# Nanobody interface with a Mut7-C RNAse domain-containing protein

The starting design is a 125-residue nanobody (VHH) that sets all three CDR loops against a Mut7-C RNAse domain-containing protein from a Poribacteria bacterium. The target sequence may be just one domain of that protein.

Target: MLGASDPKFLADENVGKLGRWLRILGYDVAYQSPALDAQLALKALRENRIILTRDREFVERRMVERYLLLASQDPIEQLKQVIQTFHLKLDRNSFFTRCLDCNTAIESVPKAEVQSVVPDYVYRTQDQFHRCPTCNKLFWAGSHTTNFQDWLKRVNGT

Starting design: QVQLVESGGGLVQTGGSLRLSCAASGRTSSIFAIGWFRQAPGKEREFVSSILGYSDSTFYANSVKGRFTISRDNAKNTVYLQMNSLKAEDTAVYYCAAQTVPRSSQRKPSDYNYWGQGTQVTVSS

The two are predicted to dock like this:
């Protein structure tokens, strides 16, 4: 038995906030809107993704074989369901390793290059910066910390 | 829409080894976990081991940890249970089961939707 691979997901347009939050945790989550149900089903099949949706009609399609129907409209309850069902790890080393908008791995950027584009407090207190190579957004430790920690407390049901 | 066929059971002496196979067919992409259970005469079916279909995570009953190893060959749609250091109390019918409705647990028979026919394992002294 060699190292574990994490599951990959596809989020339906009606659960986009869930998809973004799973990306915060470091999971690979496809999201495509607008898209036809058939296009999403084919993408999930080709890329070996688990579909996350509240739409029963969507999952009744023949091509949809791996899915989770989400019981709640509340994104926090949706995330709890996904974490518990798939035994997802809440590993702090994986947090904020993916762009929330692009699903691409973020890349290290030299600190000197961001001095003029981040708040002075952030520049003085952070040593490591990352950038999405697709959309060029900057990330650093704590860029979502206040809301994320409160959110993580609400999600973490052990 | 999933069929499971176990093989590899038989008679073996205490301390011996067997490898069970569970060949899956049908809609195997819908499988979230494969589990092994066993049932001795007069006892309820008990959890032995399971493996997730979407990751390499494995689980074991305490009674078999260190002696049994579950593994997967995705090319053959087959899950194996390698049973080493067999004891008389391992004597049972062994069943392979598939979870096709995802659940947070893989340890109870009720967590599984499809079952194989079972294969007898007998450990003699």
């Amino acid at each position: 038995m060699l190292g574990a691979s994490d599951p990959k997901f596809l989020a339906d347009e009606n659960v986009g906030k869930l998809g973004r939050w799973l990306r915060i945790l470091g999971y690979d989550v496809a999201y495509q809107s607008p898209a036809l149900d058939a296009q999403l089903a084919l993408k999930a099949l080709r890329e070996n993704r688990i579909i996350l949706t509240r739409d029963r009609e969507f999952v009744e399609r023949r091509m949809v074989e791996r899915y989770l129907l989400l019981a709640s409209q509340d994104p926090i309850e949706q995330l709890k369901q996904v974490i518990q069902t798939f035994h997802l790890k809440l590993d702090r080393n994986s947090f904020f390793t993916r762009c929330l908008d692009c699903n691409t791995a973020i890349e290290s950027v030299p600190k000197a290059e961001v001095q003029s584009v981040v708040p002075d407090y952030v520049y003085r207190t952070q040593d490591q910066f990352h950038r999405c190579p697709t959309c060029n957004k900057l990330f650093w430790a704590g860029s979502h910390t206040t809301n994320f920690q409160d959110w993580l407390k609400r999600v973490n049901g052990t | 829409q999933v069929q499971l066929v176990e093989s590899g059971g038989g008679l073996v002496q205490t301390g011996g080894s067997l490898r069970l196979s569970c060949a899956a067919s049908g809609r195997t992409s819908s499988i979230f976990a494969i589990g092994w259970f066993r049932q001795a005469p007069g006892k309820e079916r008990e959890f032995v081991s399971s493996i997730l279909g979407y990751s390499d995570s494995t689980f074991y009953a305490n009674s078999v940890k260190g002696r049994f190893t579950i593994s997967r060959d995705n090319a053959k749609n087959t899950v194996y249970l390698q049973m080493n250091s067999l004891k008389a109390e391992d004597t049972a019918v062994y069943y392979c089961a598939a979870q096709t409705v995802p659940r947070s647990s893989q340890r109870k028979p009720s967590d599984y939707n499809y079952w194989g026919q079972g294969t007898q394992v007998t450990v003699s002294s």

Every structure and outcome here comes from computation rather than measurement. Numbering is sequential along each chain and follows no antibody scheme.

In the binder's CDR1, R27 forms a salt bridge with target E65, S29 hydrogen-bonds to the same glutamate, and F32 rests against target I50, R66 and F86. In CDR2, Y54 meets target P7 and F86, L52 meets target H87, and D56 meets target A4. In CDR3, P102, S104 and Q106 lie along target Q84, F86 and H87.

Each design mutates the binder and is compared with its parent, the working design, which is the best one so far.

## CDR3 and CDR2 at target F86

P102L replaces a CDR3 proline that lies against target F86. Under this variant, interaction with the target is predicted to be strongly disfavoured. No reliable pose emerges, so the leucine's contacts are unknown. The space beside F86 may be too shallow for a longer, branched side chain, even a hydrophobic one.

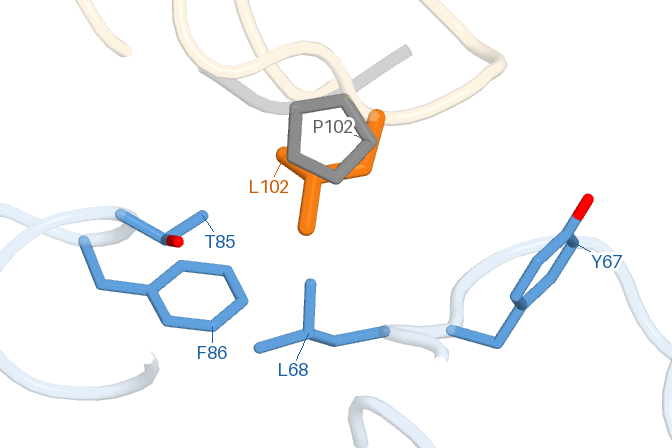
P102L near target Y67, L68, T85 and F86, with the old side chain in gray, the new one in orange and target residues in blue. Here and below, any dashes link polar atoms that lie close in one sampled model; the text counts only contacts that most of the models share.

Y54I removes a CDR2 tyrosine that touches target P7 and F86 and hydrogen-bonds to the F86 backbone. Upon this mutation, the modelled complex forms far less readily, and the binder's placement becomes uncertain. Isoleucine offers neither a flat ring nor a hydroxyl, and probably cannot span the same surface.

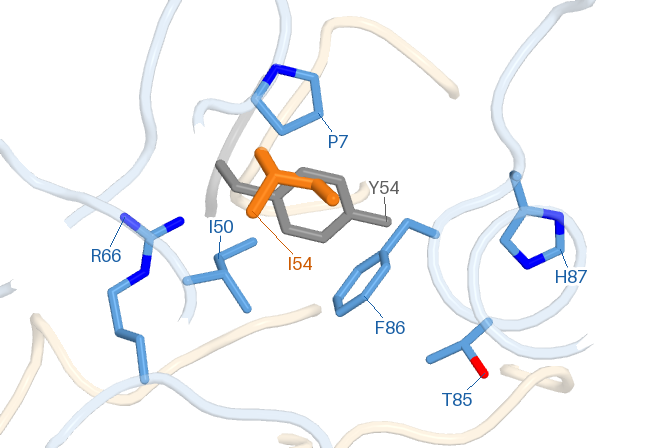
Y54I with target P7, I50, R66 and T85 to H87.

## Polar contacts at target E65 and H87

S30D puts an acid in place of a CDR1 serine that only grazes target E65 and R66. The predicted consequence is greatly weakened binding, with no dependable pose. Repulsion from E65 is a plausible cause, which would make charge matter even where direct contact is slight.

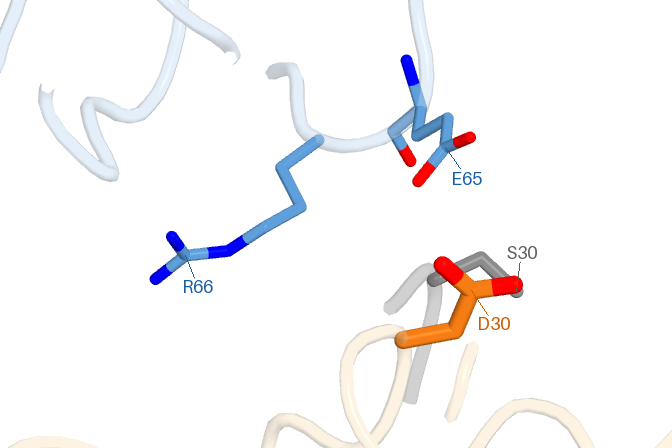
S30D beside target E65 and R66.

Q106N shortens the CDR3 glutamine that leans on target H87 and hydrogen-bonds to it. For this variant, the computed strength of binding shrinks sharply, and the binder cannot be placed with confidence. Asparagine keeps the amide but is a methylene shorter, so it may fail to reach the histidine.

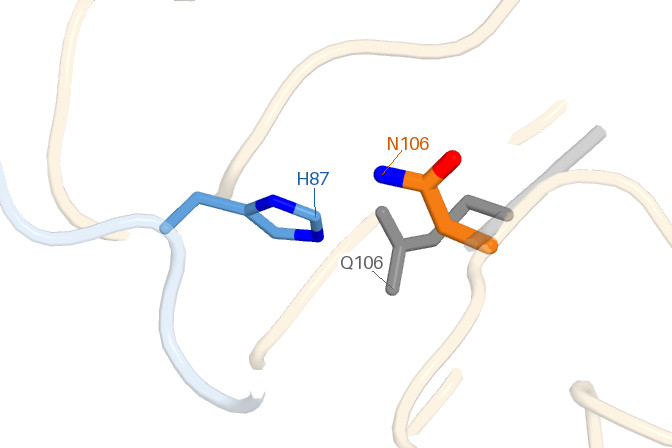
Q106N beside target H87.

## The hydrophobic patch and its CDR3 border

F32G strips away the CDR1 ring that covers target I50, R66 and F86. Against the target, this variant is predicted to perform far worse than the working design. It has no well-defined pose. Glycine presumably leaves the hydrophobic patch uncovered and may also loosen the loop.

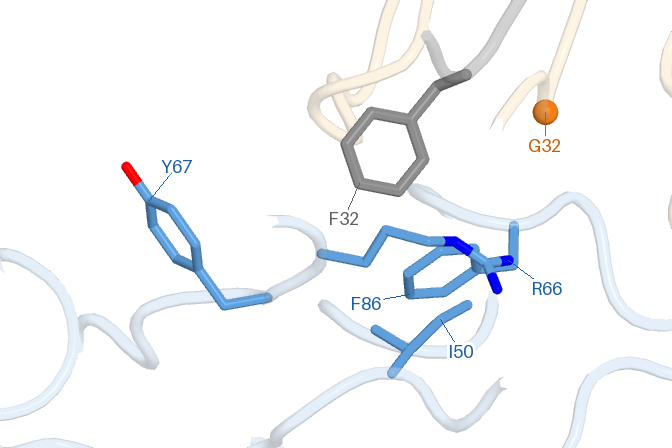
F32G with target I50, R66, Y67 and F86.

S104P changes a CDR3 serine that touches target Q84 and makes a backbone hydrogen bond to target H87. Under this variant, the interaction is predicted to be favoured, and it replaces the start as the working design. The proline keeps the backbone bond and rests on target T85. Its ring restricts the backbone, which may hold CDR3 in a shape that suits the target.

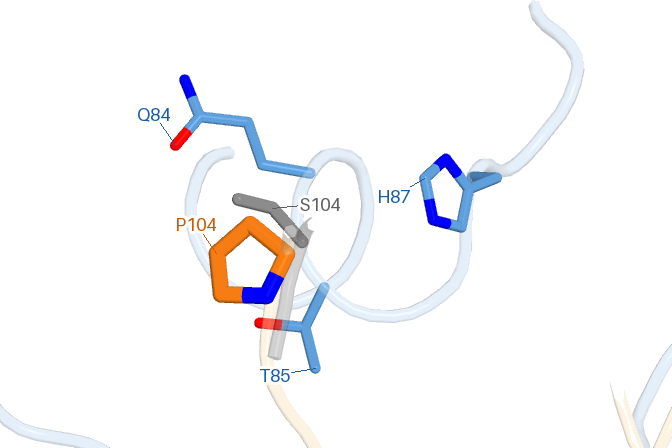
S104P with target Q84, T85 and H87.

## CDR1 and CDR2 serines at the rim

S29D replaces the CDR1 serine that hydrogen-bonds to target E65. Upon this mutation, the complex is expected to form much less readily. No trustworthy pose is available, but the chemistry suggests a conflict: aspartate would bring its negative charge right up to the glutamate's.

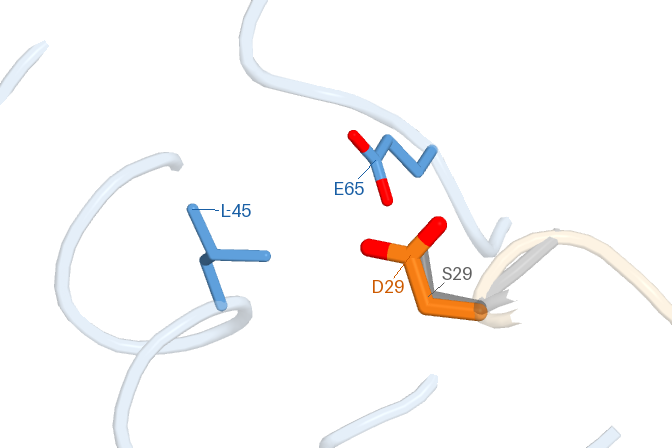
S29D laid onto the working design's pose, with target L45 and E65.

S57R lengthens a CDR2 residue that has no consistent contact with the target. The computed consequence is binding preserved at about the same level, so the mutation is not carried forward. The arginine hydrogen-bonds to the backbone of target H87, and binder R27 gains a bond to the backbone of target R62. These additions may only repay the cost of ordering and desolvating long, charged side chains.

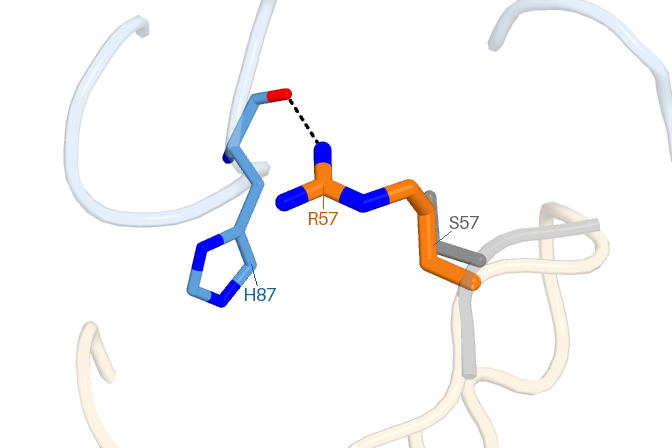
S57R beside target H87.

## The large side chains of CDR1 and CDR2

F32L puts an aliphatic side chain where the binder's ring meets target I50, R66 and F86. For this variant, the predicted strength of binding falls steeply, and no clear pose is found. Since glycine also fares badly, the patch seems to need the breadth and flatness of phenylalanine as well as its hydrophobicity.

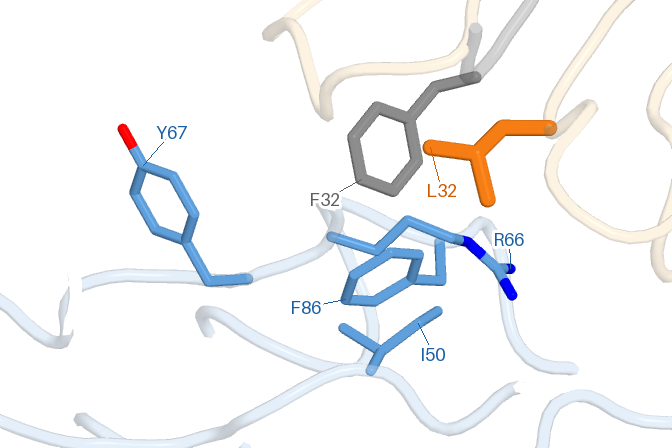
F32L with target I50, R66, Y67 and F86.

R27V removes the CDR1 arginine that lies along target E65 and forms a salt bridge with it. In the predictions, this variant performs far worse than the working design, and its position on the target is unresolved. Valine is short and nonpolar, so it probably cannot engage either the glutamate or the nearby target backbone.

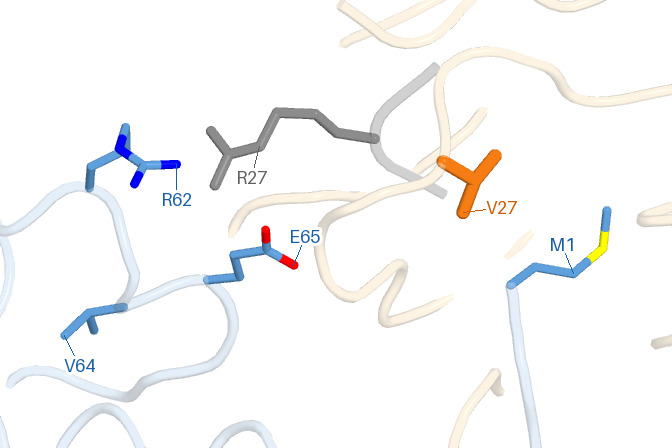
R27V superimposed on the working design's pose, with target M1, R62, V64 and E65.

Y54R replaces the CDR2 tyrosine, which in the working design touches target P7 and F86 and hydrogen-bonds to the backbone of target T85. Under this variant, the modelled interaction is heavily disfavoured, leaving no credible pose. Arginine has length and hydrogen-bond donors, but a flexible, charged chain is likely a poor match for these nonpolar neighbours.

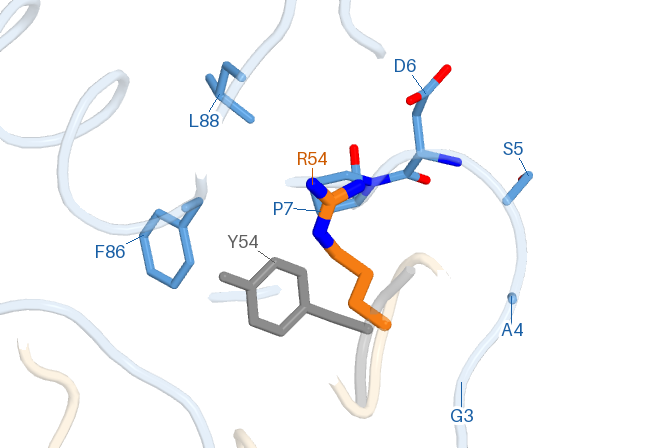
Y54R laid onto the working design's pose, with target G3 to P7, F86 and L88.

## CDR3 against target T85 and F86

P102R introduces a long, charged side chain where the binder's proline now contacts target T85 and F86. Upon this mutation, the complex is predicted to form far less readily, and the binder finds no settled position. As with leucine, crowding is a likely reason, perhaps made worse by burying a charge.

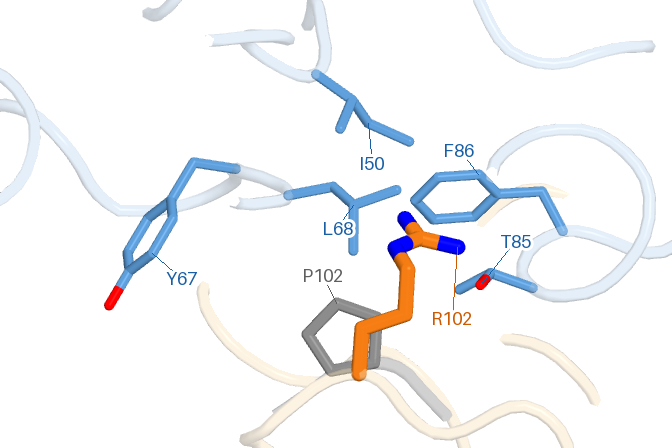
P102R superimposed on the working design's pose, with target I50, Y67, L68, T85 and F86.

P102A trims that same proline, against target T85 and F86, to a methyl side chain. The predicted consequence is strengthened binding, and the working design becomes S104P+P102A. Alanine still touches F86. Binder R27 gains a hydrogen bond to the backbone of target R62 and binder S30 settles against target E65, while binder P104 loses its contact with T85. Taken with leucine and arginine, this suggests a tight spot where a small residue lets the other loops seat better.

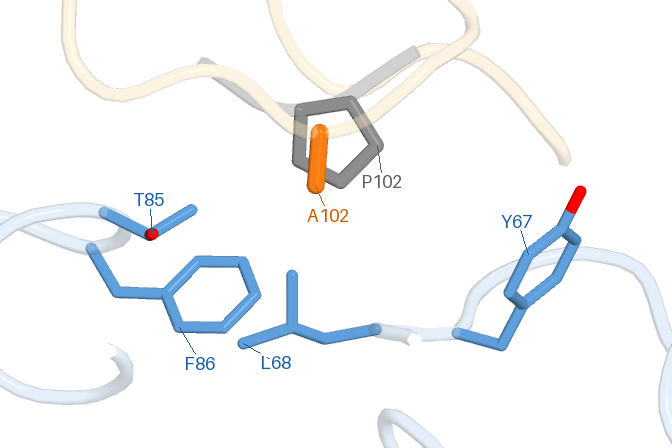
P102A with target Y67, L68, T85 and F86.

## CDR1 beside target R66

I31L moves the branch point of a CDR1 residue whose backbone hydrogen-bonds to target R66. For this variant, the expected strength of binding shrinks greatly. The binder shifts, and L31 touches target M1 instead of bonding to R66. Binder R72 now contacts target L2, and binder N74 hydrogen-bonds to the L2 backbone. Isoleucine's β-branched shape may help set the CDR1 backbone, and the new contacts at the target's N-terminus apparently do not compensate.

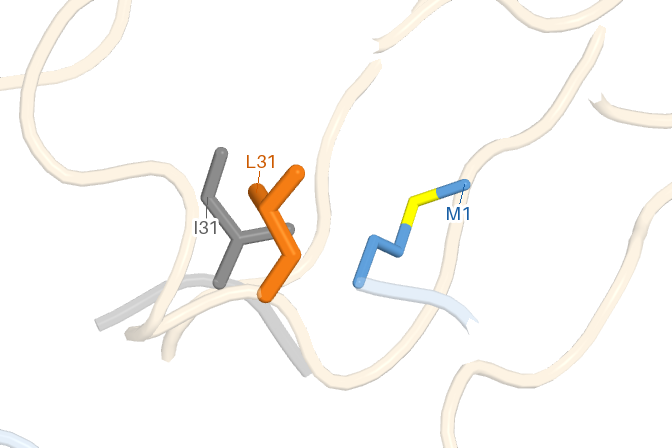
I31L beside target M1.

## CDR3 around target H87

P104G replaces the binder proline that now touches target Q84 and keeps its backbone hydrogen bond to target H87. Against the target, this variant is computed to perform far worse than the working design, with no reliable pose. Proline ranks above serine here and far above glycine, which suggests that backbone stiffness is what this position contributes.

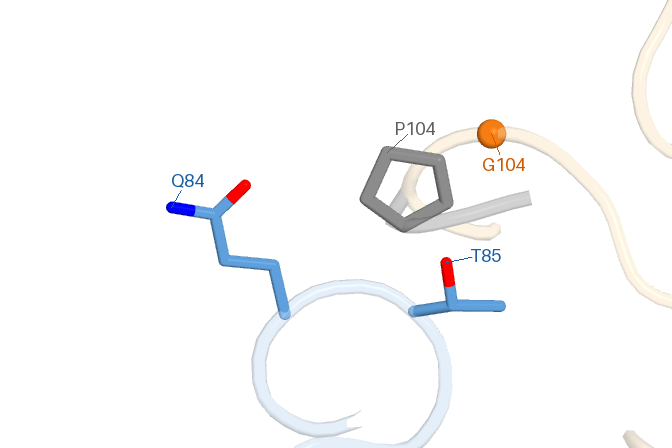
P104G with target Q84 and T85.

Q106H puts an imidazole in place of the binder amide that touches and hydrogen-bonds to target H87. Under this variant, the predicted interaction is strongly disfavoured. The new histidine still touches H87 but makes no hydrogen bond to it, and binder S29 loses a backbone bond to target R66. Together with Q106N, this points to a need for glutamine's particular reach and bonding geometry.

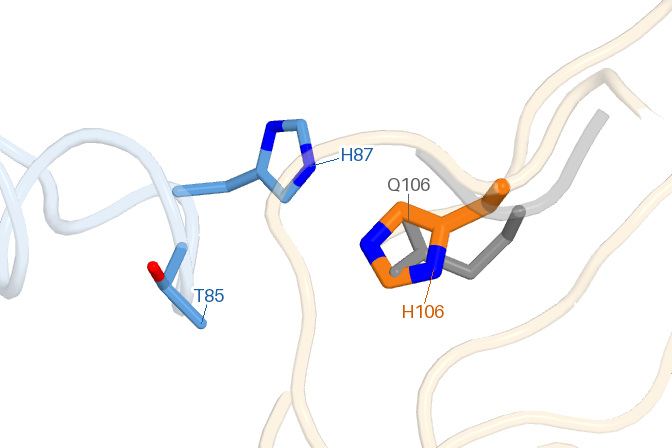
Q106H with target T85 and H87.

## CDR2 at target P7 and CDR1 at target E65

Y54F removes only the hydroxyl from the binder tyrosine, which now lies against target P7, I50 and F86. Upon this mutation, the modelled complex forms less readily. The ring keeps P7 and F86 but loses I50, and the pose moves: binder N74 gains a hydrogen bond to the backbone of target L2, while binder S29 loses its backbone bond to target R66. The setback is milder than with isoleucine or arginine, so the ring probably does much of the work, with the hydroxyl helping to position it.

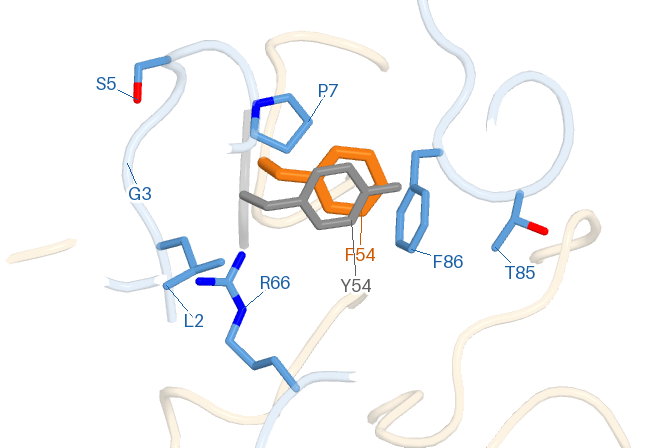
Y54F with target residues including L2, P7, R66 and F86.

S29G removes the CDR1 side chain that hydrogen-bonds to target E65, at a position whose backbone bonds to target R66. The computed consequence is strengthened binding, and the mutation joins the working design. Glycine keeps the bond to R66 and binder G53 gains a backbone bond to the same residue, although binder R27 loses its salt bridge with E65. Glycine's small size and backbone freedom may let the loops fit more closely around R66. The serine's bond to E65 thus looks dispensable, so S29D more likely suffers from its added charge or bulk.

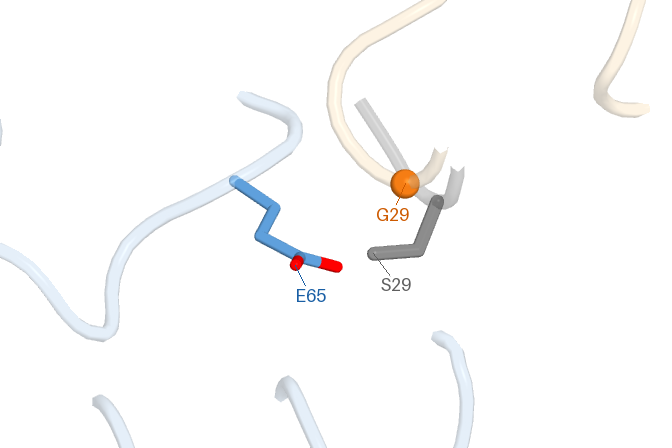
S29G beside target E65.

## The whole interface

The best design overall is S29G+P102A+S104P. It is predicted to bind far better than the start, and its interface is modelled with confidence.

Final design: QVQLVESGGGLVQTGGSLRLSCAASGRTGSIFAIGWFRQAPGKEREFVSSILGYSDSTFYANSVKGRFTISRDNAKNTVYLQMNSLKAEDTAVYYCAAQTVARPSQRKPSDYNYWGQGTQVTVSS

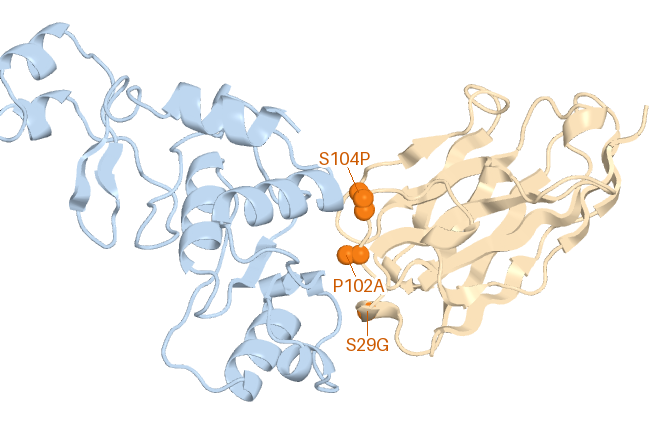
The whole final complex, with the target in pale blue, the binder in pale orange and the side chains that differ from the start as orange spheres.

The predictions favour aromatic cover for the target's hydrophobic patch. Binder F32 lies on target I50, R66, Y67 and F86, and binder Y54 on target P7, I50 and F86. Aliphatic replacements do poorly at both positions, and at 54 tyrosine is preferred even to phenylalanine. Binder position 102, also against F86, favours a small residue such as alanine.

Around target H87, the predictions favour a rigid proline at binder 104, which bonds through its backbone, and a glutamine at 106, which bonds through its side chain. Binder F59 also rests on this histidine, though its contribution is untested.

Along target R62 to R66, the preferred contacts mostly involve backbone. Binder R27 reaches the backbone of target R62 and V64, while the backbones of binder G29, I31 and G53 bond to R66. This stretch favours a long hydrogen-bond donor at binder 27, glycine at 29, a neutral serine at 30 and isoleucine at 31.

The binder changes to avoid, by these predictions, are acids at 29 or 30, bulk at 102, glycine at 104, loss of either aromatic ring or of R27, and the seemingly conservative swaps I31L and Q106N. Extra contacts alone are a poor guide, since poses that shift toward target M1 and L2 gain some and are still predicted to bind less well.